# A nanobody against an actinomycete ABM domain

The target is an ABM domain-containing protein from Actinomycetes, and the sequence used may be one domain of it.

Target sequence: MKVMTEVSAIVEPGQEADLLDGFRRLLAEPRPDGLERTELLRGRDGAWRVQTLWRDQVALDQMRAAPEPPAAPRLFRQVGADPVLEVFRVEASTTDET

The site spans a helix, the proline-rich stretch after it and neighbouring strands. The binder is a 125-residue nanobody.

Starting design: QVQLVESGGGLVQAGGSLRLACIASGRTSSIDAMAWFRQAPGKEREFVAAIFWSSNLTYYGESVKGRFTISRDNAKNTVYLQMNRLKPEDTAVYFCAAITSEYASARPPEEYAFWGQGTQVTVSS

Modelled complex:
């Protein structure tokens, strides 16, 4: 069962370019095993999110056991934001295969 | 509210073995992972091993990998640390700790919300 992590925060307008640049640098690094997809999303009123799709719970827990702190919360903190962290199980998807 | 109680510490000669236990009580359904840390006099608290509840993934600090094994007994809400081939450098107070967050990193002690009282392990030459 795939797992989605969501890290969200309000980001000040003057910090949004640095947030985007930081995320692009993360994309250039080697991807952790089991990270299937990650996206930086912009909403209304300064809302931003990083959504990451993990192959399974083991993949997420391996990231949590790594020596480095999790990248997405760190990205937001580096631009002065205060992120909220949530974890979801993917119960249904357009790419579902048994 | 989660309470953790360690047991199994003591004095052992180098090369020997000990088995620590940590019994969890209270709102144990909220536990996402449990870990062992240790602290020698004058040193910072060091990560030893962790086990994740959902995945059963185990992870070890580099200094104990291959010698220590973390395991759990779900029926008793108990986590064990089997310590083999003990060295004097393993002398420390060993603490059991628990995380209730599904995202928190498992390595920094700051991420652990609940702690036991600690149990002394002394390894003599």
């Amino acid at each position: 069962m795939k797992v989605m992590t969501e890290v969200s925060a309000i980001v000040e307008p003057g910090q949004e370019a640095d947030l985007l640049d930081g995320f692009r640098r993360l994309l250039a690094e080697p991807r952790p095993d089991g990270l299937e997809r990650t996206e930086l999303l912009r909403g209304r009123d300064g809302a931003w999110r990083v959504q990451t799709l993990w192959r399974d719970q083991v993949a997420l827990d391996q990231m949590r056991a790594a020596p480095e702190p999790p990248a997405a919360p760190r990205l937001f903190r580096q631009v002065g934001a205060d992120p909220v962290l949530e974890v979801f199980r993917v119960e249904a998807s357009t790419t579902d295969e048994t | 509210q989660v309470q953790l109680v360690e047991s199994g510490g003591g004095l052992v000669q180098a090369g020997g073995s000990l088995r620590l236990a940590c019994i969890a009580s209270g709102r144990t359904s909220s536990i996402d992972a449990m870990a062992w840390f240790r602290q020698a006099p004058g040193k910072e608290r060091e990560f030893v091993a962790a086990i994740f509840w959902s995945s059963n993934l185990t992870y070890y600090g580099e200094s104990v990998k291959g010698r220590f094994t973390i395991s759990r007994d779900n029926a008793k809400n108990t986590v064990y640390l089997q310590m083999n081939r003990l060295k004097p450098e393993d002398t420390a107070v060993y603490f059991c700790a628990a995380i209730t967050s599904e995202y928190a990193s498992a390595r920094p002690p700051e991420e652990y919300a609940f702690w036991g009282q600690g149990t002394q392990v002394t390894v003599s030459s």

Structures and effects on binding all come from computational prediction, not measurement. Numbering runs sequentially along each chain, without an antibody scheme. Each step modifies the parent sequence, the best design so far, and is compared with it. Mutated residues are the binder's, and the partners they touch are the target's.

## CDR1 and CDR3 around target Arg64

Step 1 puts asparagine in place of CDR1's Asp32, which forms a salt bridge with target Arg64. The variant scores level with the parent, and Asp32 stays. Asn32 has no stable partner, so the bridge appears dispensable.

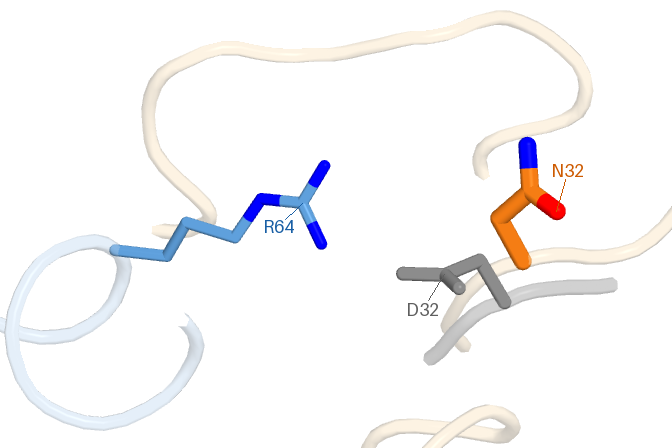
Asparagine (orange) in place of Asp32 (gray), with target Arg64 (blue). The close-ups each come from a single predicted structure, whose polar contacts are dashed; the text counts only contacts that most of the models share.

Step 2 tries isoleucine in place of Ala106 in CDR3, which hydrogen-bonds to Arg64 backbone to backbone. This is predicted to improve binding and is carried forward. Ile106 keeps the bond and rests against Ala65, probably burying more nonpolar surface, while CDR2's contacts shift.

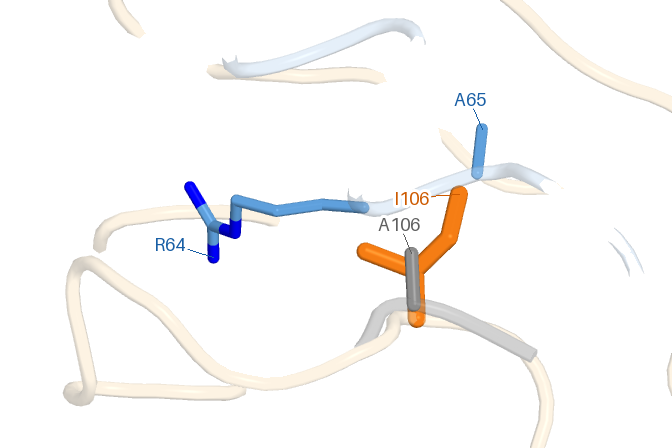
Isoleucine in place of Ala106, with target Arg64 and Ala65.

Step 3 combines glycine in place of Ser101, isoleucine in place of Ala104 and glutamate in place of Ser105. The first two bond to Arg64 through their backbones, and Ser105 bonds to Arg64's backbone. The variant scores far below the parent. Ile104 reaches Pro70, Pro73 and Leu85, and Glu105 touches Pro70, but those bonds vanish. The new packing seems a poor trade, though no single mutation can be blamed.

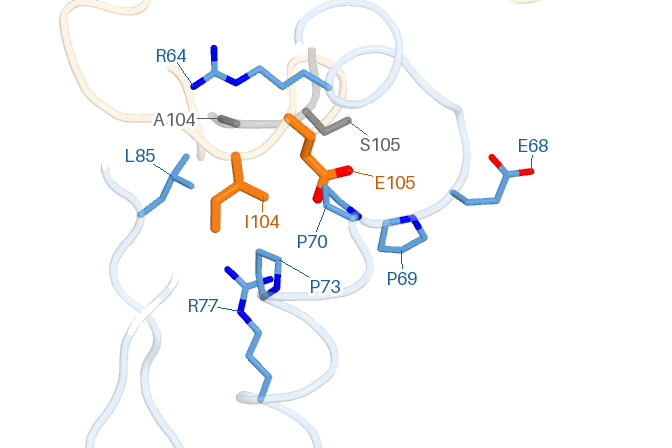
Isoleucine in place of Ala104 and glutamate in place of Ser105, with target Arg64, Pro70, Pro73 and Leu85.

Step 4 places tryptophan in place of Asp32, the salt-bridge partner of Arg64. It is predicted to impair binding severely. Trp32 lies against Arg89 instead. Since losing the bridge was harmless in step 1, bulk is the likelier problem.

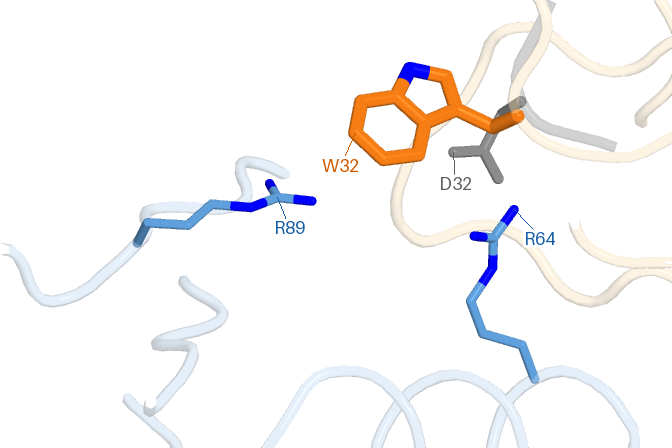
Tryptophan in place of Asp32, with target Arg64 and Arg89.

## CDR2 and the target helix

Step 5 introduces histidine in place of Phe52, asparagine in place of Ser55 and glycine in place of Glu102. Phe52 lies against Asp61 and Arg64, Ser55 hydrogen-bonds to Asp61, and Glu102 touches Val87 while its backbone bonds to Arg64. The result scores far below the parent. No reliable binding arrangement emerges, so contacts cannot identify the cause.

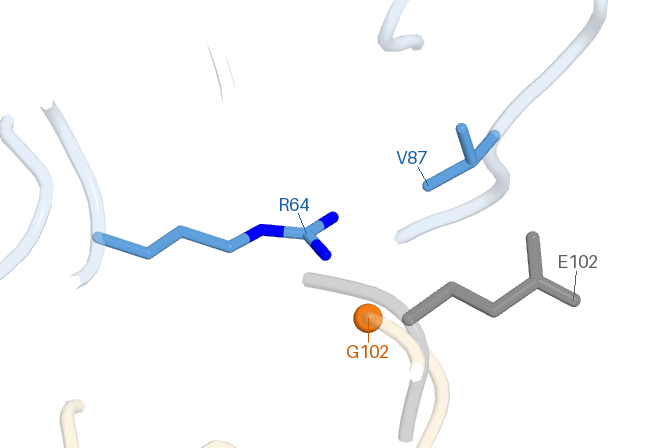
Glycine in place of Glu102, with target Arg64 and Val87.

Step 6 tests leucine in place of Ser54, which only grazes Gln57 and Asp61. The variant scores above the parent and replaces it. Leu54 settles against Gln57, and binder Ser55 gains contact with Val58 and Asp61. The longer nonpolar side chain probably covers helix surface that serine hardly reaches, although binder Asp32 now sits near the like-charged Asp61.

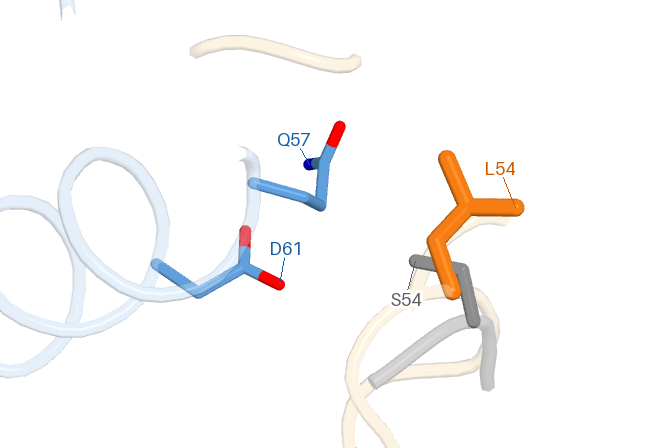
Leucine in place of Ser54, with target Gln57 and Asp61.

Step 7 has isoleucine in place of Phe52, asparagine in place of Leu54 and phenylalanine in place of Arg107. Phe52 covers Asp61, Arg64 and Ala65, Leu54 meets Gln57, and Arg107 hydrogen-bonds to Ala65's backbone. Together they are predicted to impair binding greatly. Ile52 keeps only Asp61, Asn54 still meets Gln57, and Phe107 touches Ala65 without bonding. Binder Tyr103 also loses a backbone bond to Arg64, so several losses may add up.

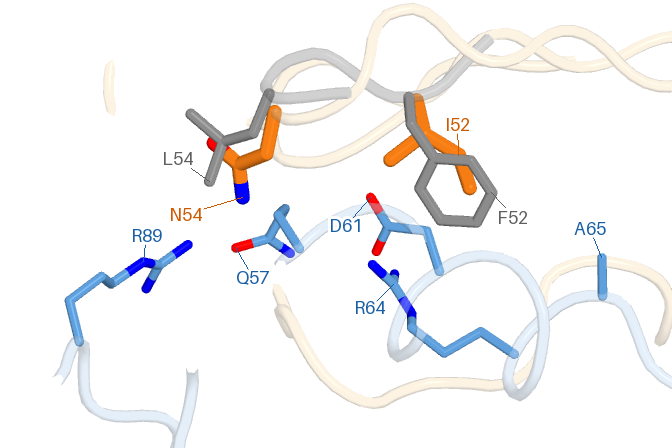
Isoleucine in place of Phe52 and asparagine in place of Leu54, with target Gln57, Asp61, Arg64 and Ala65.

Step 8 brings asparagine in place of Asp32, threonine in place of Ser55 and isoleucine in place of Pro108. Asp32 pairs with Arg64 but lies near Asp61, Ser55 touches Val58 and bonds to Asp61, and Pro108 has no stable partner. The set is predicted to improve binding and becomes the parent sequence. Asn32 hydrogen-bonds to Arg64 without the charge repulsion, Thr55 keeps the Asp61 bond and adds Gln57, and Ile108 brushes Pro69. Relieved repulsion and threonine's extra methyl may both help, but their shares are unknown.

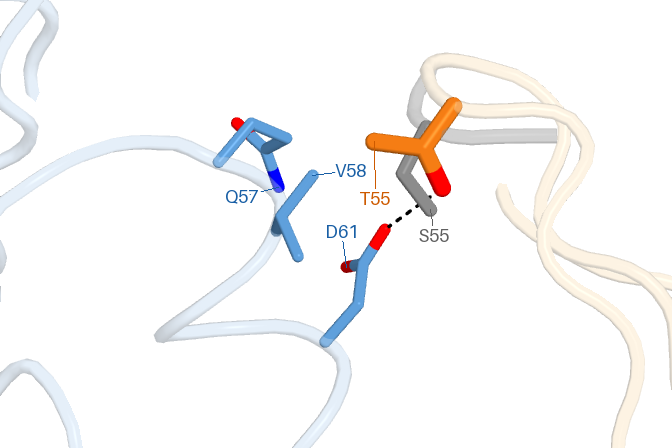
Threonine in place of Ser55, with target Gln57, Val58 and Asp61.

Step 9 uses aspartate in place of Phe52, glutamate in place of Ser101 and valine in place of Ile108. These positions respectively cover Asp61 and Arg64, bond to Arg64 through the backbone, and brush Pro69. The variant scores far below the parent, with no dependable docked structure. An acid beside Asp61 is one plausible cause.

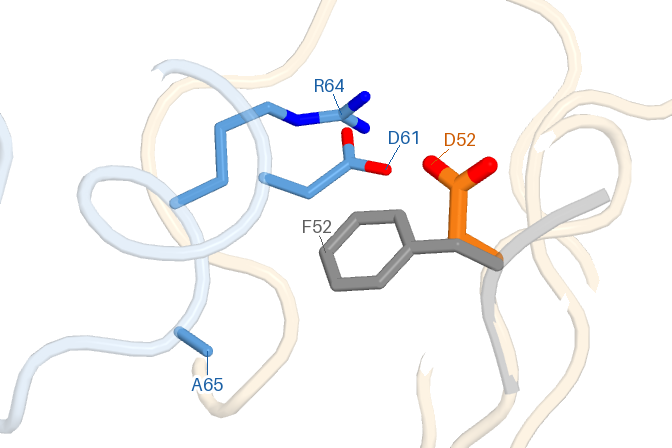
Aspartate in place of Phe52, overlaid on the parent's pose, with target Asp61, Arg64 and Ala65.

Step 10 makes one mutation, arginine in place of Phe52, the ring over Asp61 and Arg64. A large impairment of binding is predicted, and again the binder cannot be placed confidently. Arginine could in principle pair with Asp61, but it gives up the ring and may repel Arg64.

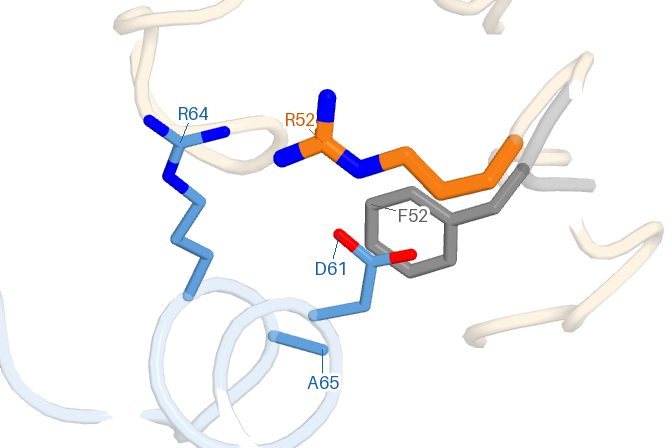
Arginine in place of Phe52, with target Asp61, Arg64 and Ala65.

## CDR3 between the strands and the helix end

Step 11 puts isoleucine in place of Glu102, which touches Val87 and bonds to Arg64 through its backbone. It scores below the parent. Both interactions persist, so the contacts do not explain the drop.

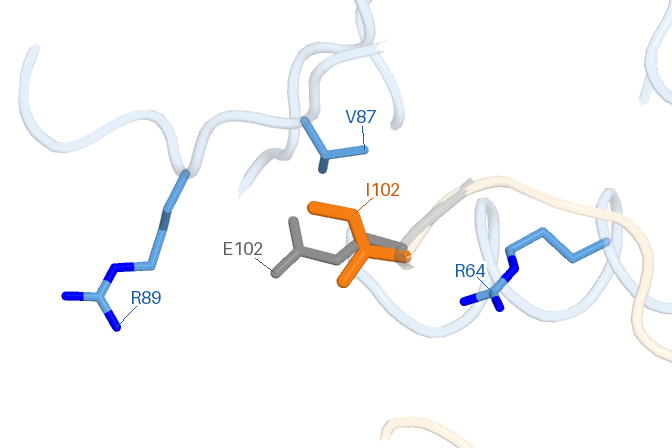
Isoleucine in place of Glu102, with target Arg64, Val87 and Arg89.

Step 12 tries phenylalanine in place of Ile106, which touches Ala65 and shares a backbone bond with Arg64. This is predicted to impair binding sharply. Phe106 leans on Arg64 and loses both original interactions. With alanine tolerated and isoleucine preferred, the ring is probably too large to let the backbones meet.

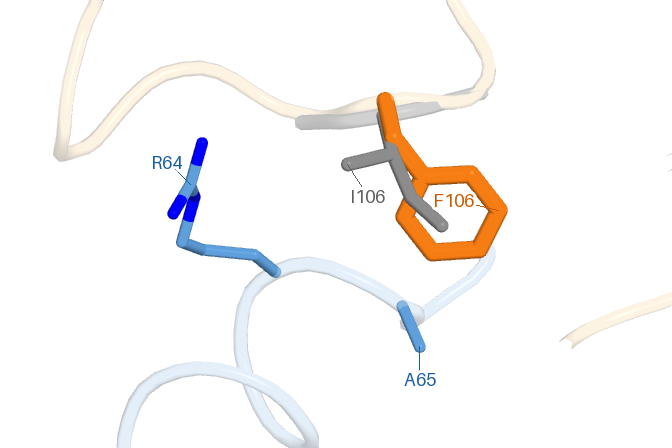
Phenylalanine in place of Ile106, with target Arg64 and Ala65.

Step 13 isolates phenylalanine in place of Arg107, the hydrogen-bond partner of Ala65's backbone. The variant scores below the parent. Phe107 lies against Ala65 and Ala66 without that bond, and binder Tyr103 loses its backbone bond to Arg64, suggesting a disturbance along the loop.

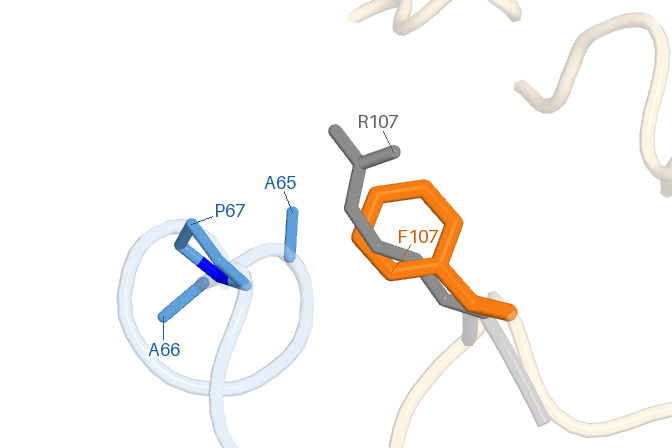
Phenylalanine in place of Arg107, with target Ala65, Ala66 and Pro67.

## The binder loops along Gln57 to Ala65

Step 14 combines lysine in place of Asn32, glutamine in place of Ser101 and proline in place of Ala104. All the original residues hydrogen-bond to Arg64, the latter two through their backbones. The combination scores far below the parent. Lys32 and Gln101 find no stable partner, Pro104 moves against Pro70 and Leu85, and binder Tyr103 loses Thr5 and Val7. As in step 3, a disrupted network around Arg64 is the likely cause.

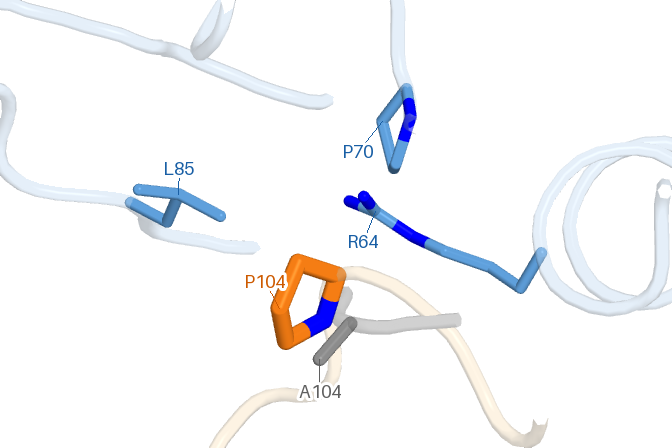
Proline in place of Ala104, with target Arg64, Pro70 and Leu85.

Step 15 tests isoleucine in place of Phe52, which spans Asp61 and Arg64. It is predicted to impair binding. Ile52 reaches only Asp61, and binder Thr55 loses Val58. Nonpolar character alone seems insufficient, and the ring's broad face probably matters.

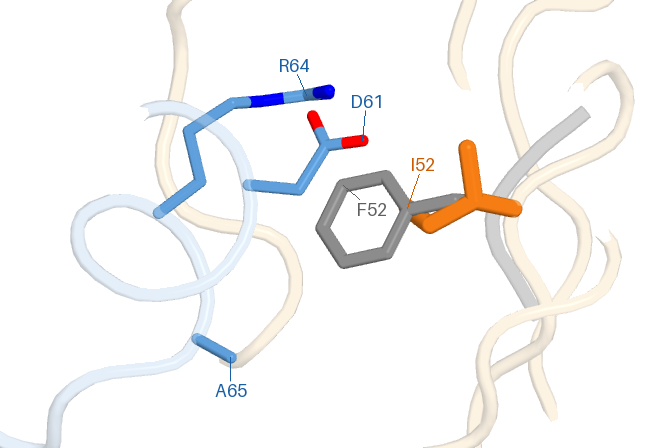
Isoleucine in place of Phe52, with target Asp61, Arg64 and Ala65.

Step 16 places tryptophan in place of Asn32, which hydrogen-bonds to Arg64. This scores below the parent. Trp32 merely skims Arg64 and Arg89, again suggesting that a large ring fits poorly here.

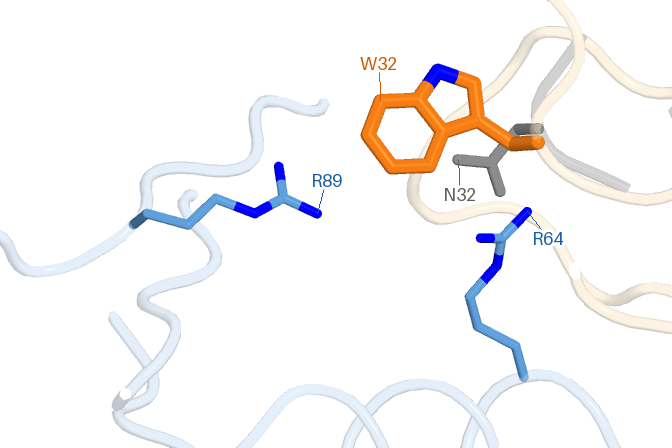
Tryptophan in place of Asn32, with target Arg64 and Arg89.

Step 17 introduces asparagine in place of Thr55, which touches Gln57 and Val58 and bonds to Asp61. The mutation is predicted to impair binding. Asn55 retains the bond but not the packing, and binder Leu54 loses Gln57. A small hydroxyl side chain apparently fits the helix more closely.

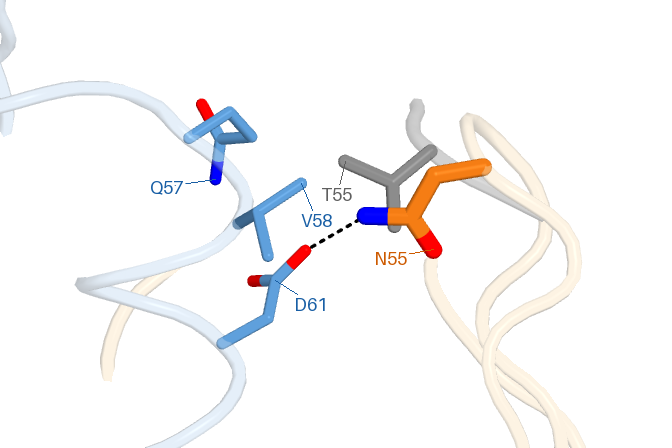
Asparagine in place of Thr55, with target Gln57, Val58 and Asp61.

## CDR3 and the proline-rich stretch

Step 18 has threonine in place of Ser101, asparagine in place of Tyr103 and arginine in place of Ser105. Ser101 and Tyr103 bond to Arg64 through their backbones, and Ser105 grazes Arg64, Ala66 and Pro70. Tyr103 also nestles among Thr5, Val7, Met63, Pro70, Pro73, Leu85 and Val87. The variant scores far below the parent. Thr101 keeps its bond, and Arg105 bonds to the backbone of Pro67 and Glu68, but Asn103 reaches only Leu85. Emptying this largely nonpolar pocket is the likeliest cause, though it is not tested alone.

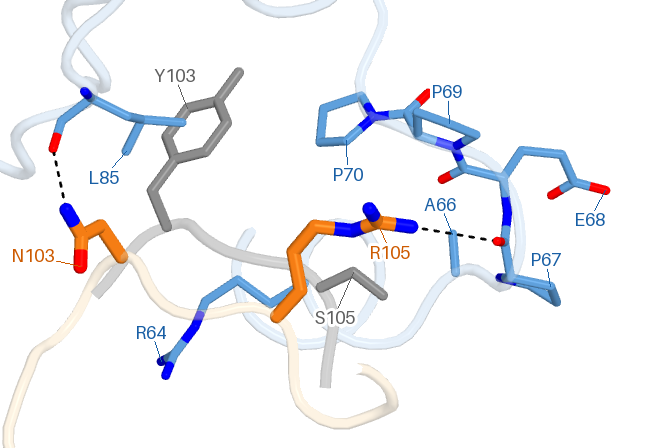
Asparagine in place of Tyr103 and arginine in place of Ser105, with target Arg64, Pro67, Glu68, Pro70 and Leu85.

Step 19 tries tyrosine in place of Arg107, which bonds to Ala65's backbone. It is predicted to impair binding heavily. Tyr107 preserves that bond and touches Ala65, yet binder Tyr103 loses its backbone bond to Arg64, as with phenylalanine. Either ring may distort the loop, but the contacts do not explain why tyrosine costs more.

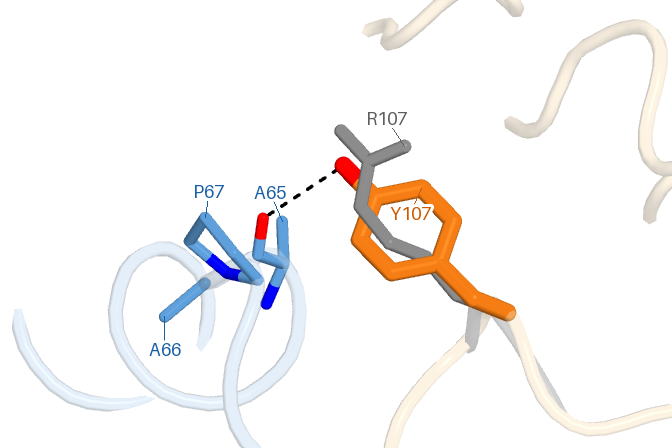
Tyrosine in place of Arg107, with target Ala65, Ala66 and Pro67.

## The interface as a whole

The best design is that of step 8, carrying Asn32, Leu54, Thr55, Ile106 and Ile108. It scores far above the starting design, and its interface is predicted with confidence.

Final design: QVQLVESGGGLVQAGGSLRLACIASGRTSSINAMAWFRQAPGKEREFVAAIFWLTNLTYYGESVKGRFTISRDNAKNTVYLQMNRLKPEDTAVYFCAAITSEYASIRIPEEYAFWGQGTQVTVSS

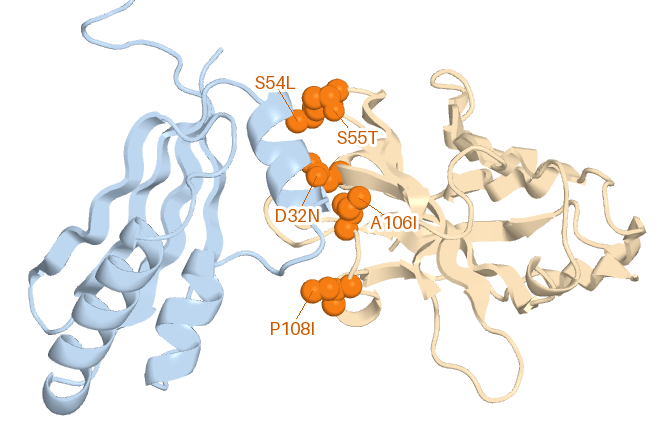
The final complex, with the target pale blue, the binder pale orange and side chains that differ from the start as orange spheres.

The predictions favor a binder that surrounds target Arg64 with backbone hydrogen bonds from CDR3 positions 101 to 104 and 106, while Tyr103 fills the adjacent pocket. Along the helix, they favor phenylalanine at binder position 52, leucine at 54, and a small hydroxyl side chain such as threonine at 55, bonding to target Asp61. Position 32 suits a compact polar residue and needs no charge. Isoleucine suits 106, and Glu102 and Arg107 are worth keeping.

The models disfavor aromatic rings at 32, 106 and 107, arginine or isoleucine at 52, asparagine at 55, isoleucine at 102, and combinations that trade the hydrogen bonds around target Arg64 for extra packing.